# Side-chain swaps in a minibinder against a DksA/TraR zinc finger protein

The target was a zinc finger DksA/TraR C4-type domain-containing protein from Nitrospirota.

Target sequence: MTKRVRLREELSRQRTSLLTEWNFSLVPPSERACYADPADQASNDFEQDLAIQVRTRMIARLKRIERALQLTQTKSYGCCRRCRKAIPYARLTVQPDTLFCVSCLARMERKHYRH

Starting binder sequence: MSEEEREERRRKLRELERVMDELSRAVREGASFEKIKRLLIEALEIMISMTSDAFRELAQNLLRAAKAKGISAATLRNLISHAELLFDLLKSEQ

Modelled complex:
Amino acid sequence: MTKRVRLREELSRQRTSLLTEWNFSLVPPSERACYADPADQASNDFEQDLAIQVRTRMIARLKRIERALQLTQTKSYGCCRRCRKAIPYARLTVQPDTLFCVSCLARMERKHYRH
Amino acid sequence: MSEEEREERRRKLRELERVMDELSRAVREGASFEKIKRLLIEALEIMISMTSDAFRELAQNLLRAAKAKGISAATLRNLISHAELLFDLLKSEQ
């Protein structure tokens, strides 16, 4: 199985996992089985804010996975979208939805890349 | 995507924005459960008509839940929160 096929299969598995989590989250906590992270000591505002943040991160990750899956159908997968350099396979095995190399991601997080 | 497709998407996004604004107002003003549910369903149908792939699947699952019989007010509010997140993401794709 080629590296691209392995990474595409891992992306598809992660997509399915996120969709399953989405479907589970549509049921209010009072109507589901308890799972690993109940915010049983948090205030109403804090619990609502955490839930929104978790869902926001899940959707952002799903968007990255969809983009990565589209790219696997072309020759563009594994190329940094900012600098066009190849993203190392080791990095793709850990985070197959990454769209940027480590250098560009760090630069974007600092807002100022220049000396 | 063709320019005609982009224009159609922008048109649907404006329609969606109007429905989402009406939904938000209805919730704030304490409108009936049935009116709020109707607005949510309308918004989700627009989202489905303008999306594909996993995004469409998210919206379709949300619509199915909104149409289920006997949903509670807590469930309806939870579904609205999910719809608001999808709307924010659709806006960010412009």

All structures and outcomes were computed rather than measured, with each effect judged by comparing predicted interfaces.

## Ser24Ala, Leu58Ile, Ala68Asp and His82Lys

This variant ranked far below the starting design and was dropped. It could not be placed reliably on the target, so its new contacts were unknown. In the starting binder, Ser24 and Ala68 made no steady contact, while Leu58 lay against target Leu19, Trp22 and Leu62. Binder His82 nestled among target Trp22, Ser25, Leu26 and Arg55, hydrogen bonding to Ser25 and Arg55. A flexible, positive lysine may suit that arginine-flanked site poorly, although the swap was not isolated.

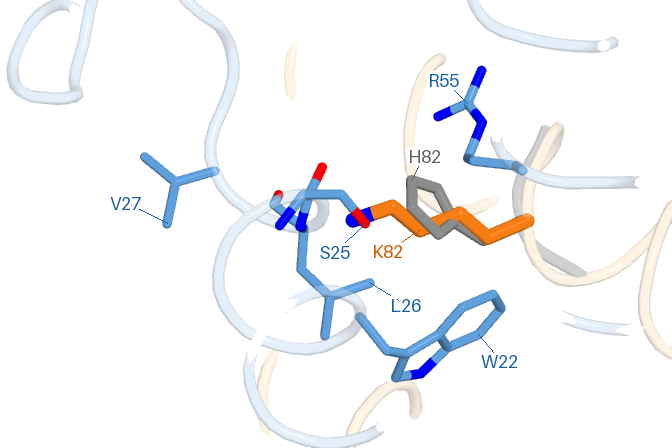
His82Lys laid onto the earlier pose, with the old side chain gray, the new one orange, and target Trp22, Ser25, Leu26 and Arg55 blue. These views use one predicted model apiece and draw its polar contacts as dashes; the text counts only contacts that most of the models share.

## Asp53Gly

Asp53Gly was predicted to be advantageous and gave the best design so far. The aspartate, in a binder loop, had held a negative charge close to target Glu66. Glycine only grazed target Arg15 and Glu66, so the gain probably came from relieving repulsion.

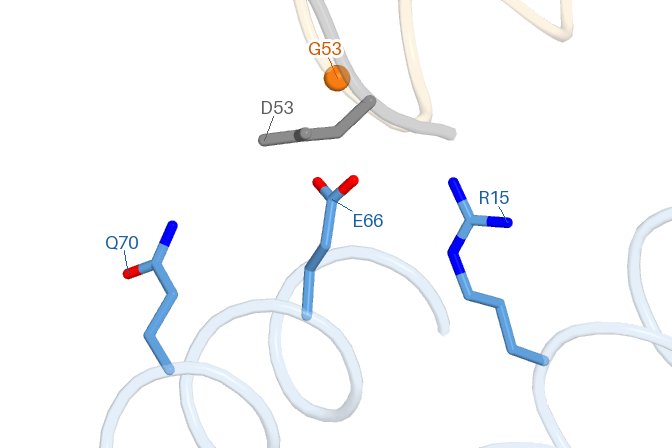
Asp53Gly with target Arg15, Glu66 and Gln70.

## Leu58Ile

Leu58Ile left the ranking about level and was not kept. In binder helix 3, leucine had contacted target Trp22, Ile59 and Leu62, whereas isoleucine rested on Leu19 and Trp22. Binder Phe55 gained packing against target Ile59, Leu62 and Lys63, while binder Glu57, Leu85 and Leu86 lost some of theirs. These changes may have offset each other.

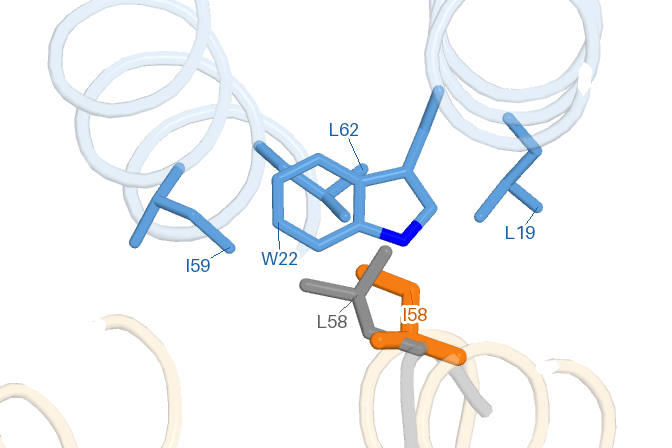
Leu58Ile among target Leu19, Trp22, Ile59 and Leu62.

## Gly53Tyr

With Gly53Tyr, the design was predicted to bind much worse, and glycine stayed. The tyrosine found no steady partner. Neighbouring binder Ala54 lost its packing on target Leu62 and its backbone hydrogen bond to Glu66, and binder Glu93 lost its salt bridge to target Lys63, although binder Ser81 gained a hydrogen bond to target Arg55. A bulky residue with less backbone freedom may have unsettled this loop.

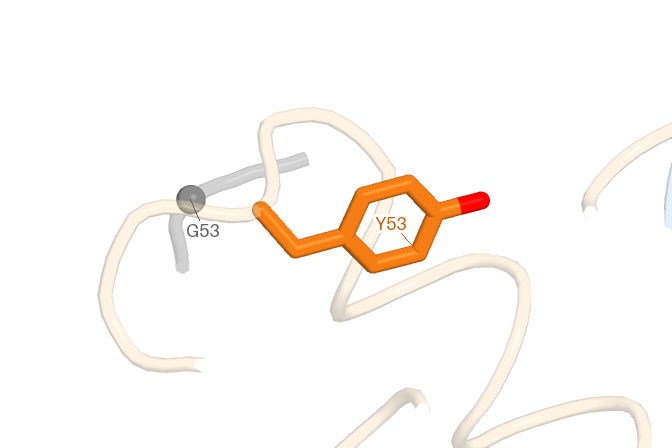
Gly53Tyr, with the old binder laid onto the new pose and no target residue near enough to draw.

## Ile48Val, Leu58Ile, Leu79Ile and Ser81Gly

Together, these swaps were predicted to be very damaging and were discarded. Binder position 48 made no steady contact either way, and Ile58 still packed on the target. In helix 4, however, Ile79 lost leucine's contact with target Leu26, Gly81 lost serine's light touch on target Ile52 and Arg55, and binder His82 lost packing and a backbone hydrogen bond at target Ser25. Since Leu58Ile alone was tolerated, the helix 4 swaps were plausible causes, particularly as glycine tends to destabilize helices.

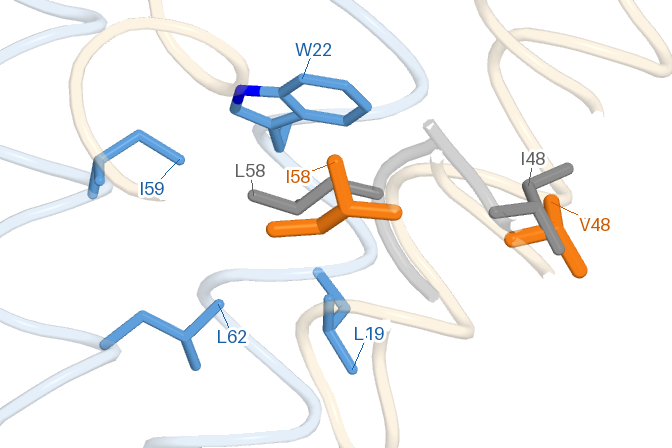
Leu58Ile and Ile48Val with target Leu19, Trp22, Ile59 and Leu62.

## Ala74Leu

Ala74Leu was predicted to be tolerated but was not adopted. Alanine in binder helix 4 had only brushed target Pro28 and Glu31. Leucine reached far enough to pack on Pro28, and binder Leu58 gained contact with target Leu19. Extra nonpolar contact with this target loop apparently added little.

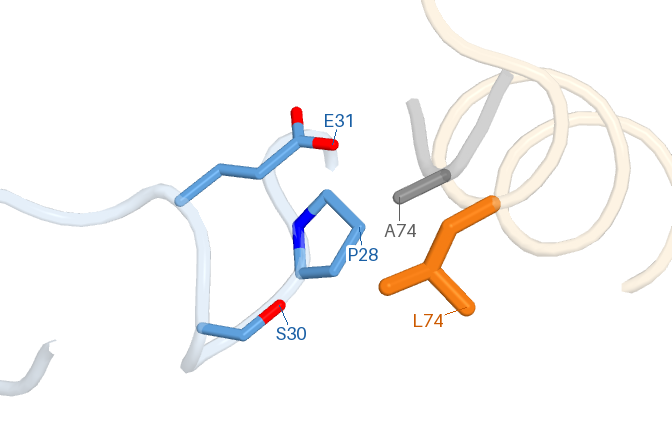
Ala74Leu beside target Pro28, Ser30 and Glu31.

## Phe55Asp, Asn61Lys, Ser81Met and His82Gln

The variant ranked much lower and was set aside, with no dependable model of its complex. Binder Phe55 and Ser81 had touched the target only lightly, but Asn61 had hydrogen bonded to target Asn23, and His82 to target Ser25 and Arg55. Losing the histidine ring, which both packed and bonded, may have mattered, but its effect could not be separated from the rest.

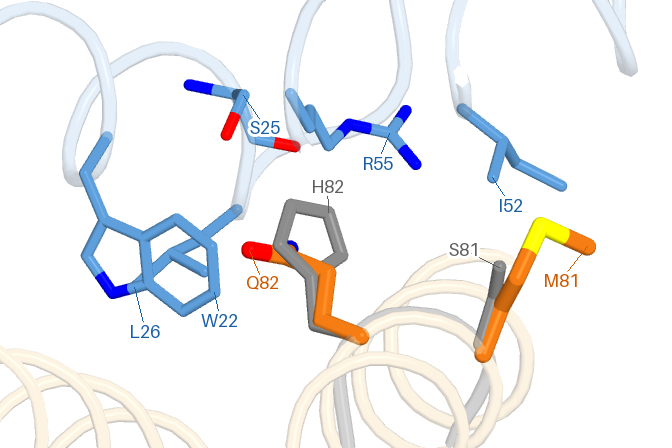
His82Gln and Ser81Met laid onto the earlier pose, with target Trp22, Ser25, Leu26, Ile52 and Arg55.

## Leu62Met

Predicted binding was essentially unchanged by Leu62Met, so the best design so far stood. In binder helix 3, leucine had scarcely reached target Trp22 and Leu26, and the longer methionine packed against both. Binder Phe55 also gained packing, but binder Leu58 and Leu85 lost contact with target Ile59, which may have cancelled the benefit.

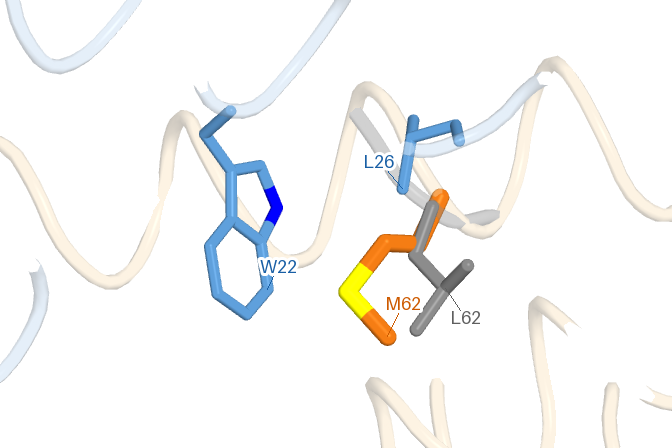
Binder Leu62Met with target Trp22 and Leu26.

## Ile48Val, Leu58Ile, Leu62Met and Leu89Phe

This combination ranked higher, and all four swaps were carried forward in the best design so far. Binder Ile58 lay against target Leu19, Trp22 and Leu62, and binder Met62 against target Trp22 and Leu26. In helix 4, Phe89 kept leucine's contact with target Ile59 and extended to Lys63, while Val48 had no steady partner. Binder Phe55 settled onto target Ile59, Leu62 and Lys63, although binder His82 lost its hydrogen bond to target Arg55.

Broader coverage of the target's nonpolar surface was a likely explanation. Leu58Ile and Leu62Met had each been neutral alone, so the gain could have come from the other swaps or from the combination.

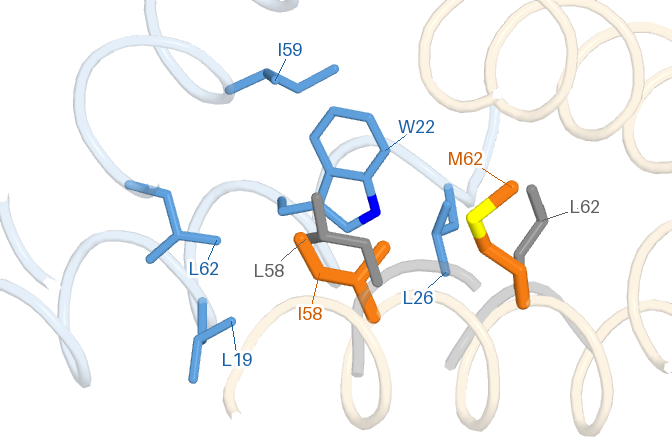
Leu58Ile and Leu62Met with target Leu19, Trp22, Leu26, Ile59 and Leu62.

## Met62Glu

Met62Glu was predicted to be damaging, and methionine was retained. Glutamate still packed on target Trp22 and Leu26 and added a hydrogen bond to Trp22. That bond probably did not repay the cost of putting a charge among nonpolar side chains. Binder Ile58 also lost contact with target Leu62, and binder His82 its bond to the backbone of target Ser25.

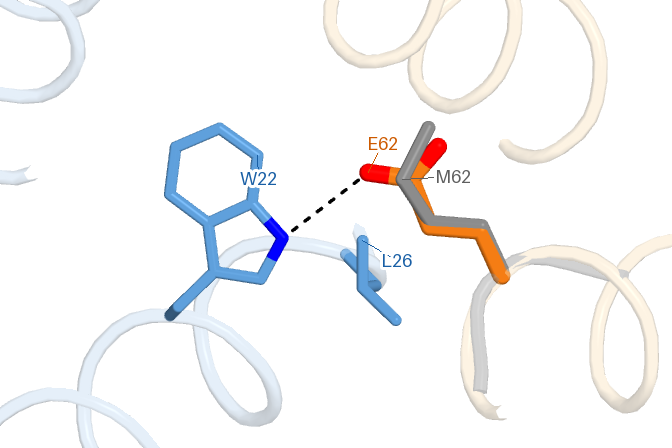
Met62Glu beside target Trp22 and Leu26.

## Gln60Glu

Gln60Glu ranked about the same and was not taken up. Neither side chain at this helix 3 position contacted the target steadily, which probably explained why the added charge made little difference.

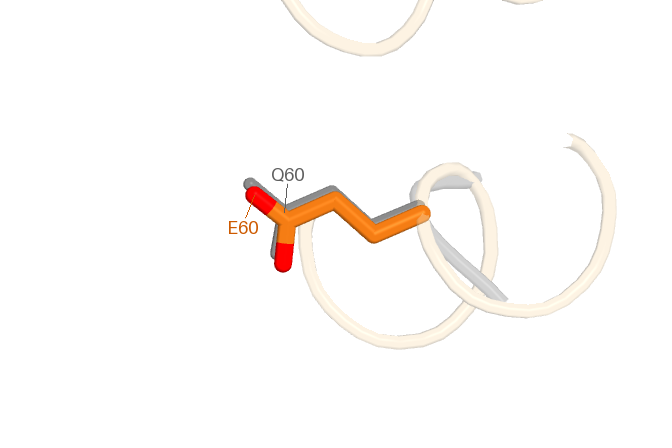
Gln60Glu, with no target residue close enough to show.

## Asn61Asp

The Asn61Asp swap was predicted to be neutral, and asparagine remained. Its hydrogen bond and packing with target Asn23 gave way to glancing contacts with Asn23 and Leu26, while binder Glu57 gained packing on target Leu19. The hydrogen bond thus appeared dispensable, at least with a replacement of similar size.

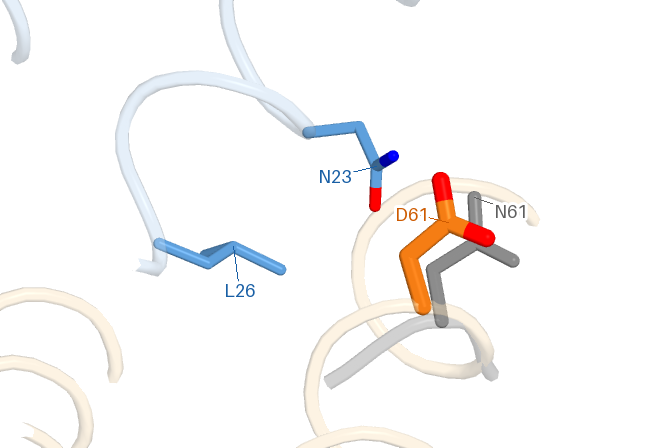
Asn61Asp with target Asn23 and Leu26.

## Gly53Ser, Glu57Asp, Phe89Tyr and Glu93Pro

Much worse binding was predicted for this variant, which was dropped. Binder Ser53 grazed the same residues as glycine, but the shorter Asp57 lost the salt bridge to target Arg15. Binder Tyr89 kept contact with target Lys63 but not Ile59, and Pro93, a poor fit for a helix, gave up the salt bridge to Lys63. Binder Ala54 also parted from target Glu66. Lost charge pairing and lost packing could both have contributed.

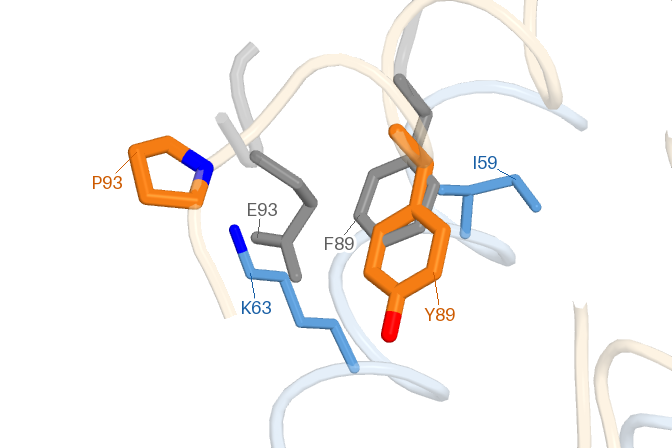
Phe89Tyr and Glu93Pro with target Ile59 and Lys63.

## Leu85Thr

Leu85Thr was predicted to be tolerated, without displacing the best design so far. In binder helix 4, leucine had rested on target Ile52 and Arg55. Threonine lost Ile52 but both packed against and hydrogen bonded to Arg55, which suggested a roughly even trade of nonpolar for polar contact.

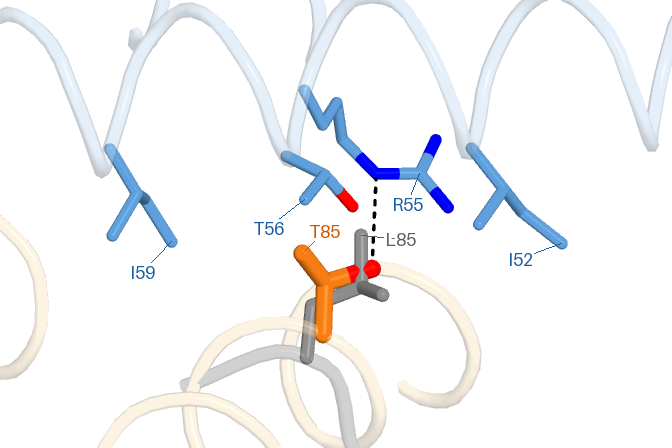
Leu85Thr near target Ile52, Arg55, Thr56 and Ile59.

## Asn61Tyr, Met62Val, Thr75Met and Asn78Met

These swaps ranked far lower as a set, and none was kept. No reliable bound arrangement emerged. Binder Thr75 had hydrogen bonded to target Glu31, and binder Asn78 to the backbone of target Ser25 and Leu26; methionine side chains cannot donate such bonds. Binder Asn61 and Met62 had engaged target Asn23, Trp22 and Leu26, so either helix could have been the source of the decline.

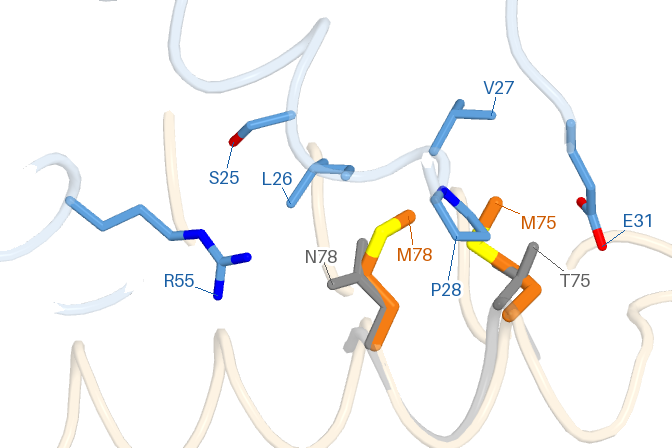
Asn78Met and Thr75Met laid onto the earlier pose, with target Ser25, Leu26, Pro28 and Glu31.

## Ile58Val, Asn61His, Leu79Tyr and Leu85Phe

This variant was predicted to be strongly damaging and went no further. The smaller binder Val58 touched target Trp22 and Leu26 but no longer Leu19 or Leu62, and binder His61 met target Leu26 instead of Asn23. Binder Tyr79 stayed on target Leu26, while Phe85 kept target Arg55 but lost Ile52. Binder Met62 and His82 stopped packing on target Trp22, although His82 gained a hydrogen bond to it. The fit around that tryptophan seemed to have shifted, with no single swap identifiable as the cause.

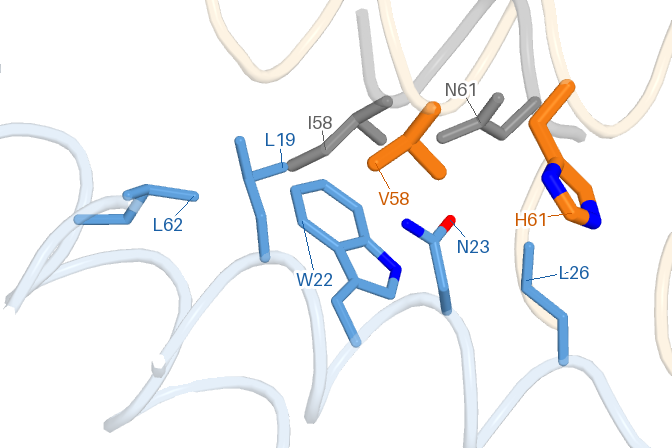
Ile58Val and Asn61His with target Leu19, Trp22, Asn23, Leu26 and Leu62.

## Met62Phe

On its own, Met62Phe ranked much lower, so methionine stayed. Methionine had fitted against target Trp22 and Leu26, whereas the phenylalanine variant gave no trustworthy complex to inspect. A rigid ring may have been too bulky for a space that accepted leucine and methionine.

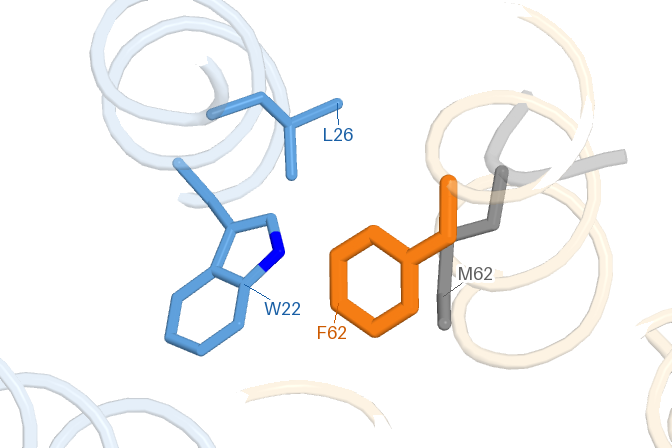
Met62Phe with target Trp22 and Leu26.

## Leu79Phe

Leu79Phe made little difference to predicted binding and was not carried forward. Both side chains packed from binder helix 4 onto target Leu26, and elsewhere binder Glu93 lost packing on target Lys63. This position seemed to have room for a ring without benefiting from it.

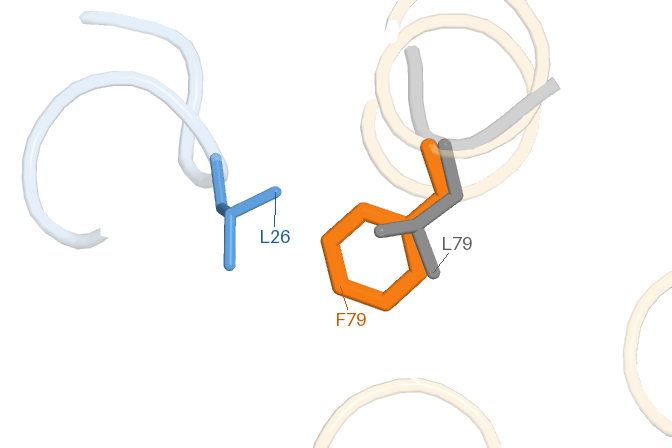
Leu79Phe beside target Leu26.

## The final design

The best design overall carried Ile48Val, Asp53Gly, Leu58Ile, Leu62Met and Leu89Phe. It ranked far above the starting design, and its interface was predicted with confidence.

Final binder sequence: MSEEEREERRRKLRELERVMDELSRAVREGASFEKIKRLLIEALEIMVSMTSGAFREIAQNMLRAAKAKGISAATLRNLISHAELLFDFLKSEQ

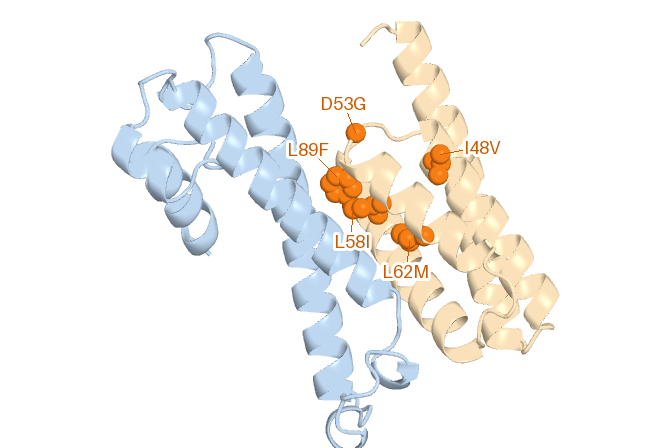
The final complex, with the target pale blue, the binder pale orange and side chains that differ from the start as orange spheres.

## What the target wants from a binder

The predictions favored a nonpolar face on binder helices 3 and 4, with Phe55, Ile58, Met62, Leu79 and Phe89 covering target Leu19, Trp22, Leu26, Ile59 and Leu62. On the binder, leucine or isoleucine served at 58, leucine or methionine at 62, and leucine or phenylalanine at 79.

Polar contacts surrounded this face. Binder Glu57 and Glu93 paired with target Arg15 and Lys63, binder Ser72 and Thr75 bonded to target Glu31, and binder Asn78 to the backbone of target Ser25 and Leu26. Binder His82 bonded to target Ser25 while packing on Trp22. Variants replacing Glu57, Thr75, Asn78, His82 or Glu93 ranked far lower, though always with several swaps at once. Binder positions 60, 61, 74 and 85 each tolerated the single swap tried.

Near target Glu66, the predictions favored glycine at binder position 53, avoiding both a like charge and a bulky ring. They likewise favored keeping negative charge and aromatic bulk out of binder position 62, where a flexible, nonpolar side chain suited target Trp22 and Leu26.